# Fitting a helical minibinder to a DUF4390 domain

A face built mostly of β-strands poses an awkward chemical problem when it mixes charged, hydroxyl-bearing and hydrophobic side chains. A binder has to cover the greasy patches while offering partners to the polar groups that it cuts off from water. Our target, a DUF4390 domain-containing protein from Spirosoma, presents such a face to a helical minibinder of 66 residues. All structures and effects on binding described here are computed, not measured.

Target sequence: MPTFNLQRFFLVQFLILSTIGHVLAQQTPDVRQVRWGFSPKQVKEAESSKLTSKKTEKLVYARVPLINRTVGLEYTFNGDSLLSASYYYYMTAAITQADVMAARTELDSLLQEKYGPGKTAKVGEILNKVWLTPRTQISLSLGNVDRGWSLELVYLCRVYPGQPANAGWKPRKDIPDL

Starting binder: DKAERAMLQAAMPHNIGKHIEHNEFNLAEAKEEGSSKELIETIEKRLVKLREYLAEAISIYEEITA

Computed backbone of the complex, before any changes:
Amino acid sequence: MPTFNLQRFFLVQFLILSTIGHVLAQQTPDVRQVRWGFSPKQVKEAESSKLTSKKTEKLVYARVPLINRTVGLEYTFNGDSLLSASYYYYMTAAITQADVMAARTELDSLLQEKYGPGKTAKVGEILNKVWLTPRTQISLSLGNVDRGWSLELVYLCRVYPGQPANAGWKPRKDIPDL
Amino acid sequence: DKAERAMLQAAMPHNIGKHIEHNEFNLAEAKEEGSSKELIETIEKRLVKLREYLAEAISIYEEITA
């Protein structure tokens, strides 16, 4: 058995730990379990929810758990490259105005914890709150036009597909699926 | 500050676009199911307003980035 002094042992352990950290950083998702630039096949393999509909350049998962609610999820592609992920929550027979407003309040609070204070913008009856990361524009948008209450949470790619994660940036708090 | 304003306003057309898509889907569904004329007209009026807001949002963005 070769003699393994503490210096050699430490160097080998350092190399192993450095390799593990590098691999994990390369796999950091942009949202949920996906990264900008994923193909539709890669998104389908990474997304555990049940695919409901496949449309031109879109994948729709109509029933996804978020904030103890069931919401819709839509991935949008430019060609074969993932560009956007959107959660949606609208009034239906089963989902009231109060439910939509509560969902907005809950998401706003969680996004503020994770990404810090957002910035608001308004055009007519559309109220947006926006957060920016180096890779992603995140917008929480409430529409109340003629009592048509609808809520969108949009993650939009800010980088070229396949661009590596910015070293050193991290959210204030790691909240899953947000 | 100008770059941040442009980014915030770039989000607004995209988000209004999503609200329009939602209401276009609901309109098509209401027509297919034979829903009341009042509901259909309500959704159609909502879409008119949303399209006006989209045009306004685009104009604001173009002004900031000019």
């Amino acid at each position: 058995m070769p003699t393994f002094n503490l210096q050699r042992f430490f160097l080998v352990q350092f190399l192993i730990l450095s390799t593990i950290g590098h691999v994990l950083a390369q796999q950091t998702p942009d949202v949920r379990q996906v990264r900008w630039g994923f193909s539709p096949k890669q998104v389908k393999e990474a997304e555990s929810s049940k695919l409901t509909s496949k449309k031109t350049e879109k994948l729709v998962y109509a029933r996804v758990p978020l904030i103890n609610r069931t919401v819709g999820l839509e991935y949008t592609f430019n060609g074969d490259s993932l560009l956007s992920a959107s959660y949606y929550y609208y009034m239906t027979a089963a989902i009231t105005q109060a439910d939509v407003m509560a969902a907005r309040t809950e998401l706003d609070s969680l996004l503020q914890e994770k990404y810090g204070p957002g910035k608001t913008a308004k055009v007519g009856e559309i109220l947006n709150k926006v957060w920016l990361t180096p890779r992603t524009q995140i917008s929480l948008s409430l529409g109340n036009v003629d009592r048509g209450w609808s809520l969108e949470l949009v993650y939009l790619c800010r980088v070229y597909p396949g661009q590596p994660a910015n070293a050193g940036w991290k959210p204030r708090k790691d909240i899953p699926d947000l | 500050d100008k770059a941040e304003r442009a980014m915030l306003q770039a989000a607004m057309p995209h988000n209004i676009g999503k609200h329009i898509e939602h209401n276009e889907f609901n309109l098509a569904e209401a027509k297919e199911e034979g829903s009341s004329k009042e509901l259909i007209e309500t959704i159609e009026k909502r879409l008119v307003k949303l399209r006006e807001y989209l045009a306004e949002a685009i104009s604001i963005y173009e002004e900031i980035t000019a």

Each round mutates the binder, starting from the best design so far. Only mutations that improve the prediction are carried forward.

## 1. Glutamine in place of Glu56

The binder's Glu56, on helix 2, rests against the target's Val123. Computed against the starting design, glutamine here is flat for binding. The new amide only grazes Val123, which suggests that neither this contact nor the negative charge contributes much. The starting design stands.

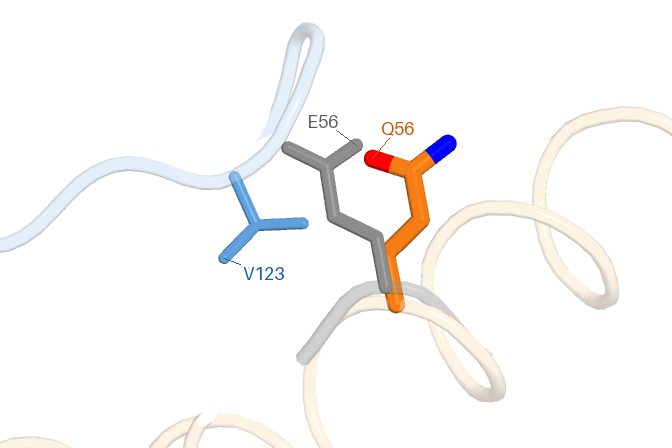
Glutamine (orange) in place of the binder's Glu56 (gray), beside the target's Val123 (blue). Each close-up shows one of several predicted models, with close polar atoms joined by dashes; the text follows the consensus of the predictions, so the two can differ.

## 2. Aspartate in place of Phe25

Phe25, on the binder's helix 1, has no lasting contact with the target. Aspartate in its place is predicted to leave the binder holding the target more tightly.

Asp25 forms a salt bridge with the target's Lys55, although it also lies near the like-charged Glu74. Elsewhere, the binder's His14 meets the target's Leu156, while its Lys18 and His22 gain hydrogen bonds to the target's Thr76 and Glu74, respectively. The likely benefit is that an idle hydrophobic ring gives way to a charge with a partner in reach. Asp25 is carried forward.

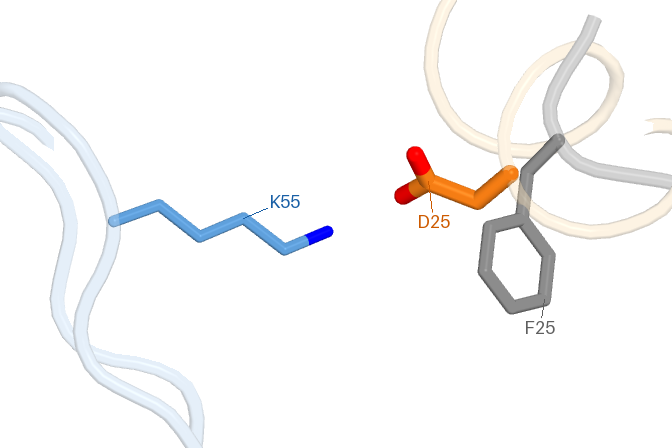
Aspartate in place of Phe25, with the target's Lys55.

## 3. Phenylalanine in place of both Leu39 and Arg46

Both positions lie on helix 2. Leu39 makes no consistent contact, while Arg46 hydrogen-bonds to the backbone of the target's Val145 and lies against Val145 and Gly148. When the two phenylalanines are introduced, the modelled complex is tighter.

Phe39 reaches the target's Met91 and Thr92, and Phe46 spreads over Met91, Gly143, Val145, Gly148, Trp149 and Ser150. The binder's His19 also trades the target's Ile126 for Leu142, Leu151 and the backbone of Ser141. Glycines leave room for a side chain to settle close to a strand, so broader nonpolar burial plausibly outweighs the lost hydrogen bond. Neither mutation can be credited alone, and both are kept.

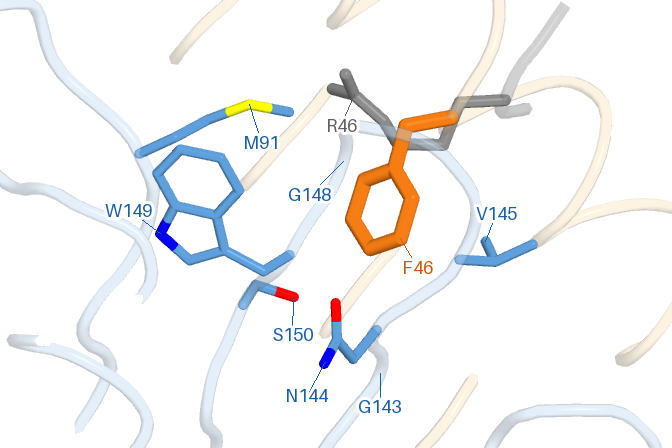
Phenylalanine in place of Arg46, with target residues including Met91, Gly143, Val145, Gly148 and Trp149.

## 4. Glutamine in place of His19, arginine in place of His22

On helix 1, His19 hydrogen-bonds to the target's Ser141 and Ser150 and touches Leu142, Leu151 and Glu152. His22 hydrogen-bonds to the target's Glu74 and Glu152 and lies against Tyr88 and Tyr90. Given glutamine and arginine at these positions, the model expects diminished binding.

Gln19 keeps a hydrogen bond to Ser141 and contact with Ser150, but loses the rest. Arg22 forms salt bridges with both glutamates yet leaves Tyr90. Compact rings may suit this polar surface better than flexible chains, though the two effects cannot be separated. Both histidines stay.

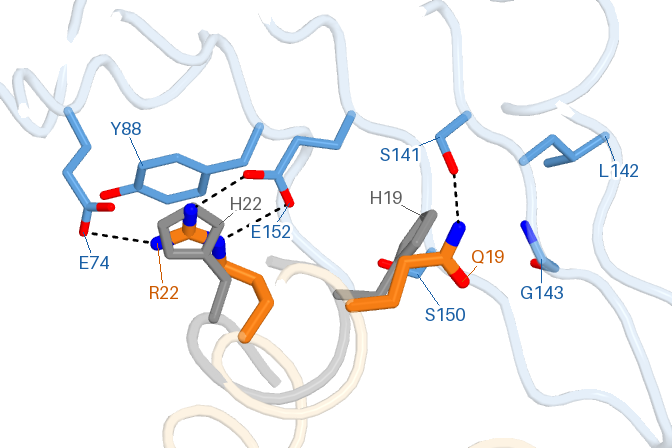
Glutamine in place of His19 and arginine in place of His22, with target residues including Glu74, Tyr88, Ser141, Ser150 and Glu152.

## 5. Phenylalanine in place of Ile16, arginine in place of His22

Ile16, on helix 1, touches the target's Ile126, and His22 sits among the glutamates and tyrosines just described. The model says that this pair of mutations greatly weakens the interface.

Phe16 reaches the target's Val123 as well as Ile126, and Arg22 again pairs with Glu74 and Glu152 while losing Tyr90. These contacts hardly explain so large a drop. Arg22 is the shared suspect in this round and the previous one, but it is not tested alone, and the bulkier Phe16 may add strain. Neither is kept.

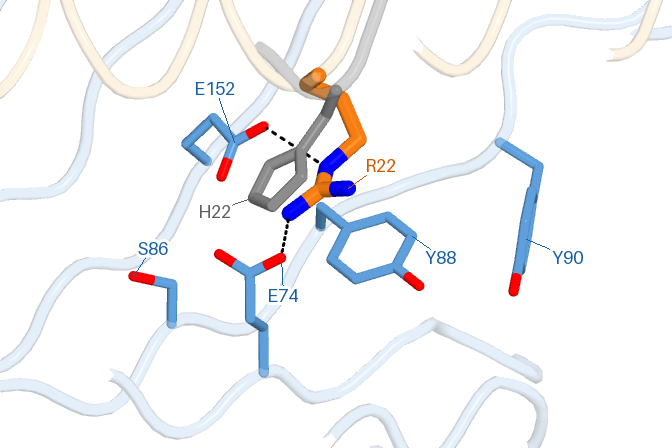
Arginine in place of His22, with the target's Glu74, Ser86, Tyr88, Tyr90 and Glu152.

## 6. Serine in place of Glu4

Near the start of helix 1, Glu4 forms a salt bridge with the target's Lys119. Compared with the best design so far, serine computes as neutral for binding. Ser4 hydrogen-bonds to the same lysine, perhaps an adequate substitute for the ion pair. Glu4 remains.

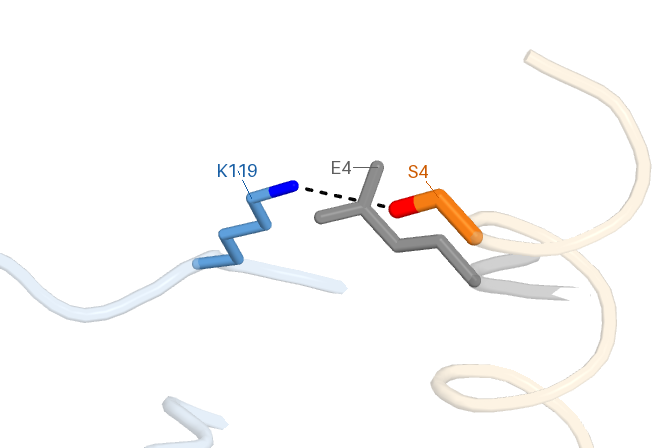
Serine in place of Glu4, with the target's Lys119.

## 7. Arginine in place of Tyr53

Tyr53, on helix 2, covers the target's Gly124, Glu125 and Ile126. Arginine is expected to leave the binder attached about as tightly. Arg53 lies along Val123, Gly124 and Ile126 and forms a salt bridge with Glu125, apparently an even exchange for the aromatic ring. Tyr53 stays.

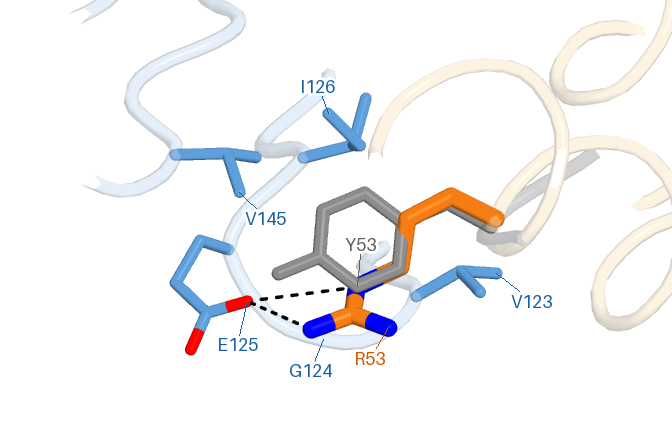
Arginine in place of Tyr53, with the target's Val123, Gly124, Glu125, Ile126 and Val145.

## 8. Isoleucine in place of Pro13

Pro13 sits within helix 1 and makes no persistent contact with the target. What isoleucine produces here is tighter predicted binding.

Ile13 has no target partner either, so the effect appears indirect. Proline lacks the amide hydrogen that helical hydrogen bonding needs, and replacing it may steady the helix that carries His19 and His22. Nearby, the binder's Asn15 gains contact with the target's Asn128 but loses its hydrogen bond to Ser139, and the binder's Lys18 reaches the target's Val154. Ile13 is carried forward.

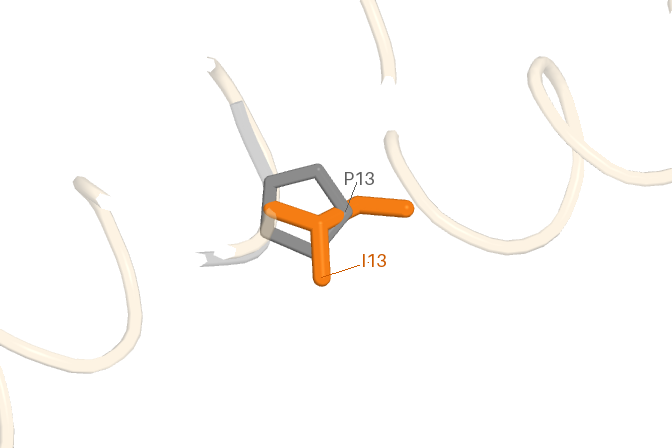
Isoleucine in place of Pro13, with no target residue near enough to be drawn.

## 9. Proline in place of Glu38

Glu38, early in helix 2, forms a salt bridge with the target's Arg147. When proline is introduced, the predicted complex is about as tight as before. Pro38 loses that contact, so the salt bridge seems dispensable. Proline is also generally easier to accommodate at the start of a helix than in its middle. Glu38 is retained.

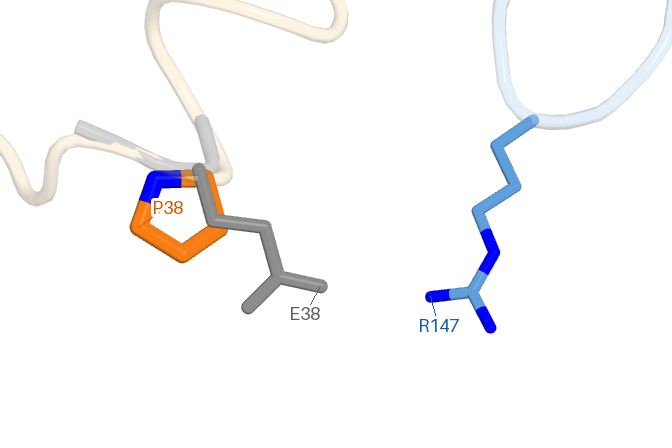
Proline in place of Glu38, with the target's Arg147.

## 10. Aspartate in place of Glu21

On helix 1, Glu21 pairs with the target's Lys58 but sits near its Glu74. Given the shorter aspartate, the model expects essentially unaltered binding. Asp21 scarcely reaches Lys58 and is no longer close to Glu74, so lost attraction and relieved repulsion may cancel. Glu21 stays.

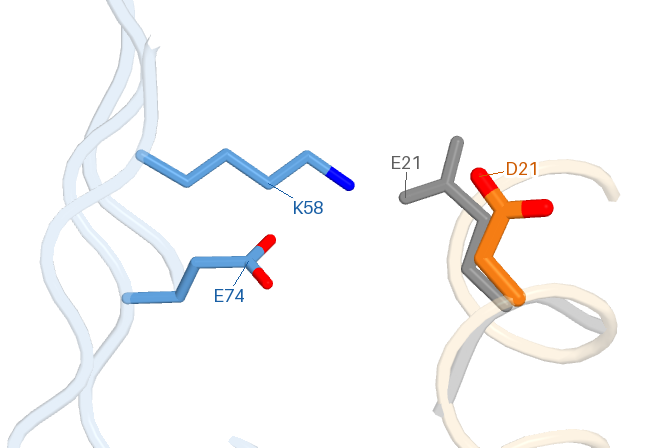
Aspartate in place of Glu21, with the target's Lys58 and Glu74.

## 11. Leucine in place of Asn26

Asn26, on helix 1, touches the target's Tyr90 and hydrogen-bonds to the backbone of Met91. The model says that leucine leaves the strength of the interface intact. Leu26 lies against both residues but cannot make the hydrogen bond, and the binder's His22 loses contact with Tyr90. Gains and losses probably balance, and Asn26 remains.

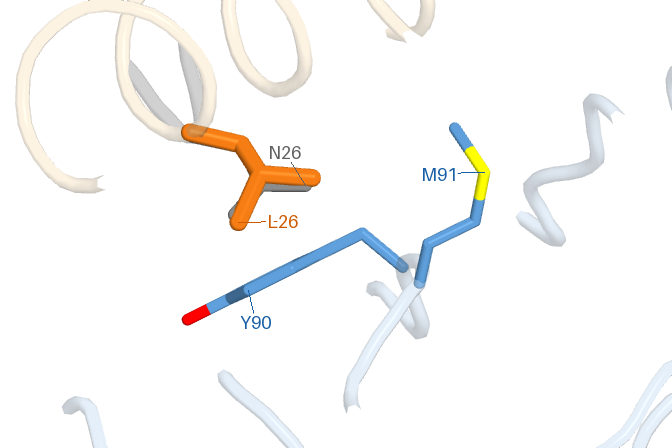
Leucine in place of Asn26, with the target's Tyr90 and Met91.

## 12. Leucine in place of Phe46, asparagine in place of Lys49

On helix 2, Phe46 covers the target's Met91, Gly143, Val145, Gly148 and Trp149, while Lys49 touches Val145. Computed against the best design so far, the double mutation is flat for binding.

Leu46 keeps only Val145 and Gly148, Asn49 still touches Val145, and the binder's Lys45 gains a salt bridge with the target's Asp146. Either that pairing compensates or the full reach of the ring is unnecessary, a further reason not to credit round 3 to Phe46 alone. Neither mutation is adopted.

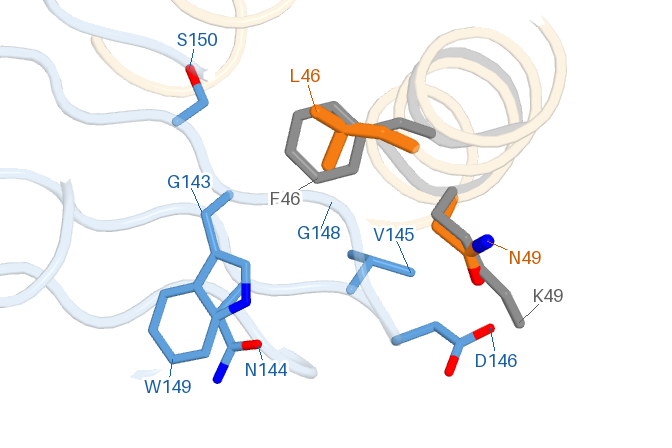
Leucine in place of Phe46 and asparagine in place of Lys49, with target residues including Gly143, Val145, Asp146, Gly148 and Trp149.

## 13. Phenylalanine in place of Asn26

The binder's Asn26 still meets the target's Tyr90 and the backbone of Met91. Phenylalanine is predicted to leave the binder holding on about as tightly. Its ring contacts Tyr88, Tyr90 and Met91, but the hydrogen bond goes, and the binder's His22 and Phe46 lose Tyr90 and Met91, respectively. As with leucine, packing seems to be redistributed more than increased. Asn26 stays.

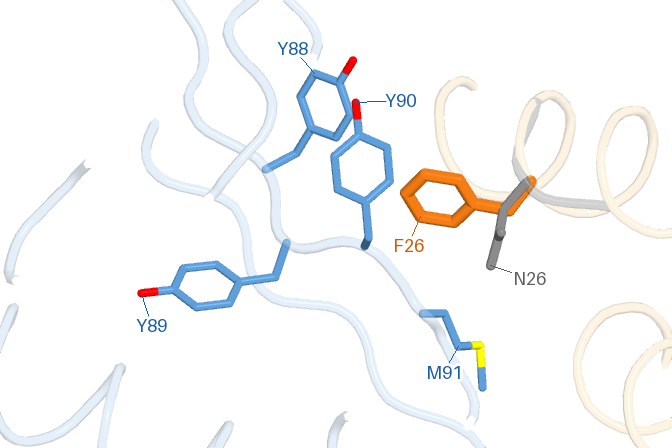
Phenylalanine in place of Asn26, with the target's Tyr88, Tyr89, Tyr90 and Met91.

## 14. Aspartate in place of Asn15, lysine in place of Glu62

Asn15, on helix 1, rests on the target's Asn128 and Ser141, whereas Glu62, on helix 2, has no regular target partner. With both mutations introduced, the modelled complex is of similar strength. Asp15 hydrogen-bonds to the target's Asn128 and Ser139, and Lys62 stays unengaged. The new bonds may only repay the cost of stripping water from a carboxylate. Neither mutation is kept.

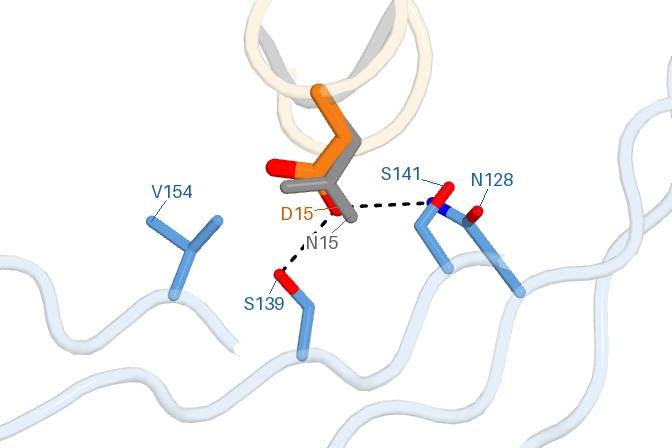
Aspartate in place of Asn15, with the target's Asn128, Ser139, Ser141 and Val154.

## 15. Asparagine in place of Glu29

Glu29, on helix 1, just brushes the target's Tyr90. Given asparagine, the model expects much the same binding. Asn29 is equally marginal, so there is probably little to gain or lose in the exchange. Glu29 remains.

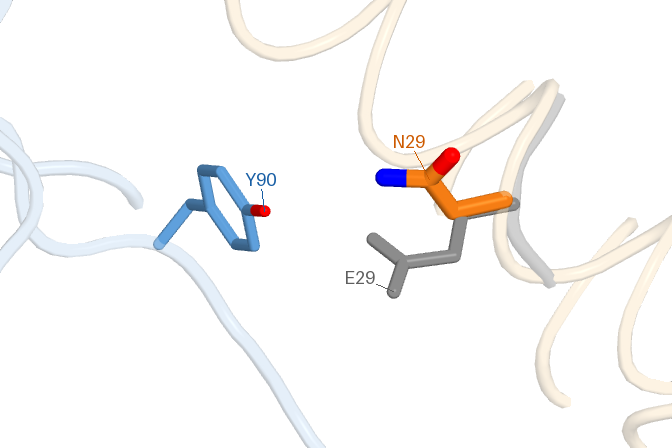
Asparagine in place of Glu29, with the target's Tyr90.

## 16. Arginine in place of Glu38

This mutation reverses the charge of the binder's Glu38, which pairs with the target's Arg147. What it produces is essentially unaltered predicted binding. Arg38 makes no stable contact, and its flexible chain may simply avoid the like charge. Glu38 stays.

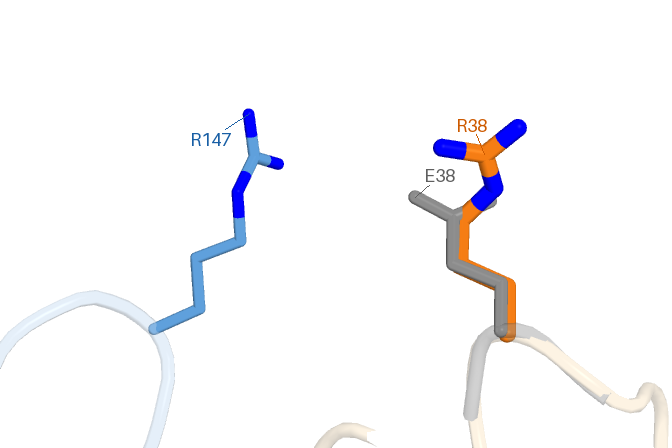
Arginine in place of Glu38, with the target's Arg147.

## 17. Tryptophan in place of Glu38

Here a large aromatic ring replaces the same glutamate opposite the target's Arg147. The model says that the interface holds about as well. Trp38 lies against the arginine, trading the salt bridge for ring contact. Together with the proline and arginine results, this suggests a permissive position. The mutation is not adopted.

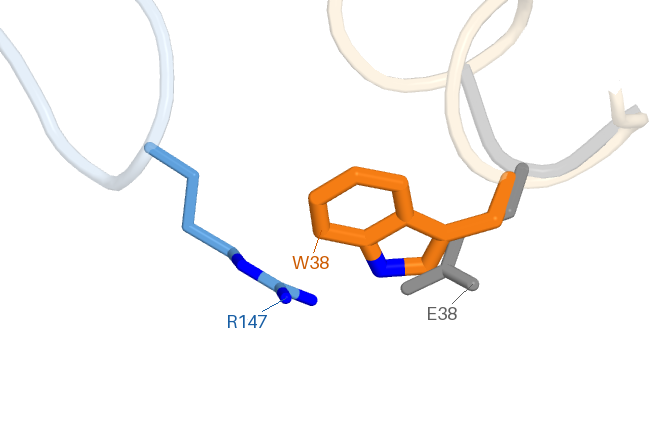
Tryptophan in place of Glu38, with the target's Arg147.

## What this target wants from a binder

The best design overall has isoleucine in place of Pro13, aspartate in place of Phe25, and phenylalanine in place of both Leu39 and Arg46. It is predicted to bind far better than the starting design, and its interface is modelled with confidence.

Final binder: DKAERAMLQAAMIHNIGKHIEHNEDNLAEAKEEGSSKEFIETIEKFLVKLREYLAEAISIYEEITA

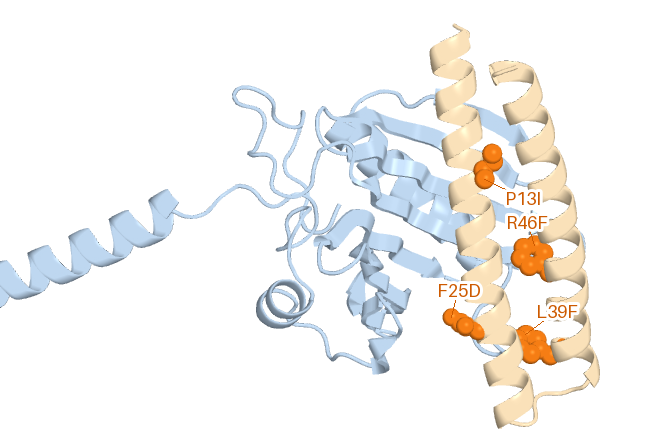
The final complex, with the target in pale blue, the binder in pale orange and the mutated side chains Ile13, Asp25, Phe39 and Phe46 as orange spheres.

The predictions favor a polar center on helix 1, with His19 bonding to the target's Ser141 and Ser150, and His22 to its Glu74 and Glu152. They also favor an acid at binder position 25, facing the target's Lys55. The binder's Met7, Leu8 and Met12 provide nonpolar contacts, and its Lys18 pairs with the target's Glu74, though none of these is tested by mutation.

On helix 2, the predictions favor hydrophobic side chains at positions 39 and 46, covering the target's Met91 and the stretch from Gly143 to Trp149. Phenylalanine at both serves well, although leucine at 46 does about as well when accompanied by Asn49. Binder positions 4, 15, 21, 26, 29, 38, 53, 56 and 62 tolerate the substitutions tried without predicted gain, so a new contact is not by itself an improvement.

The predictions argue against proline at position 13, within helix 1, and against arginine at 22 combined with either glutamine at 19 or phenylalanine at 16, however attractive its salt bridges look.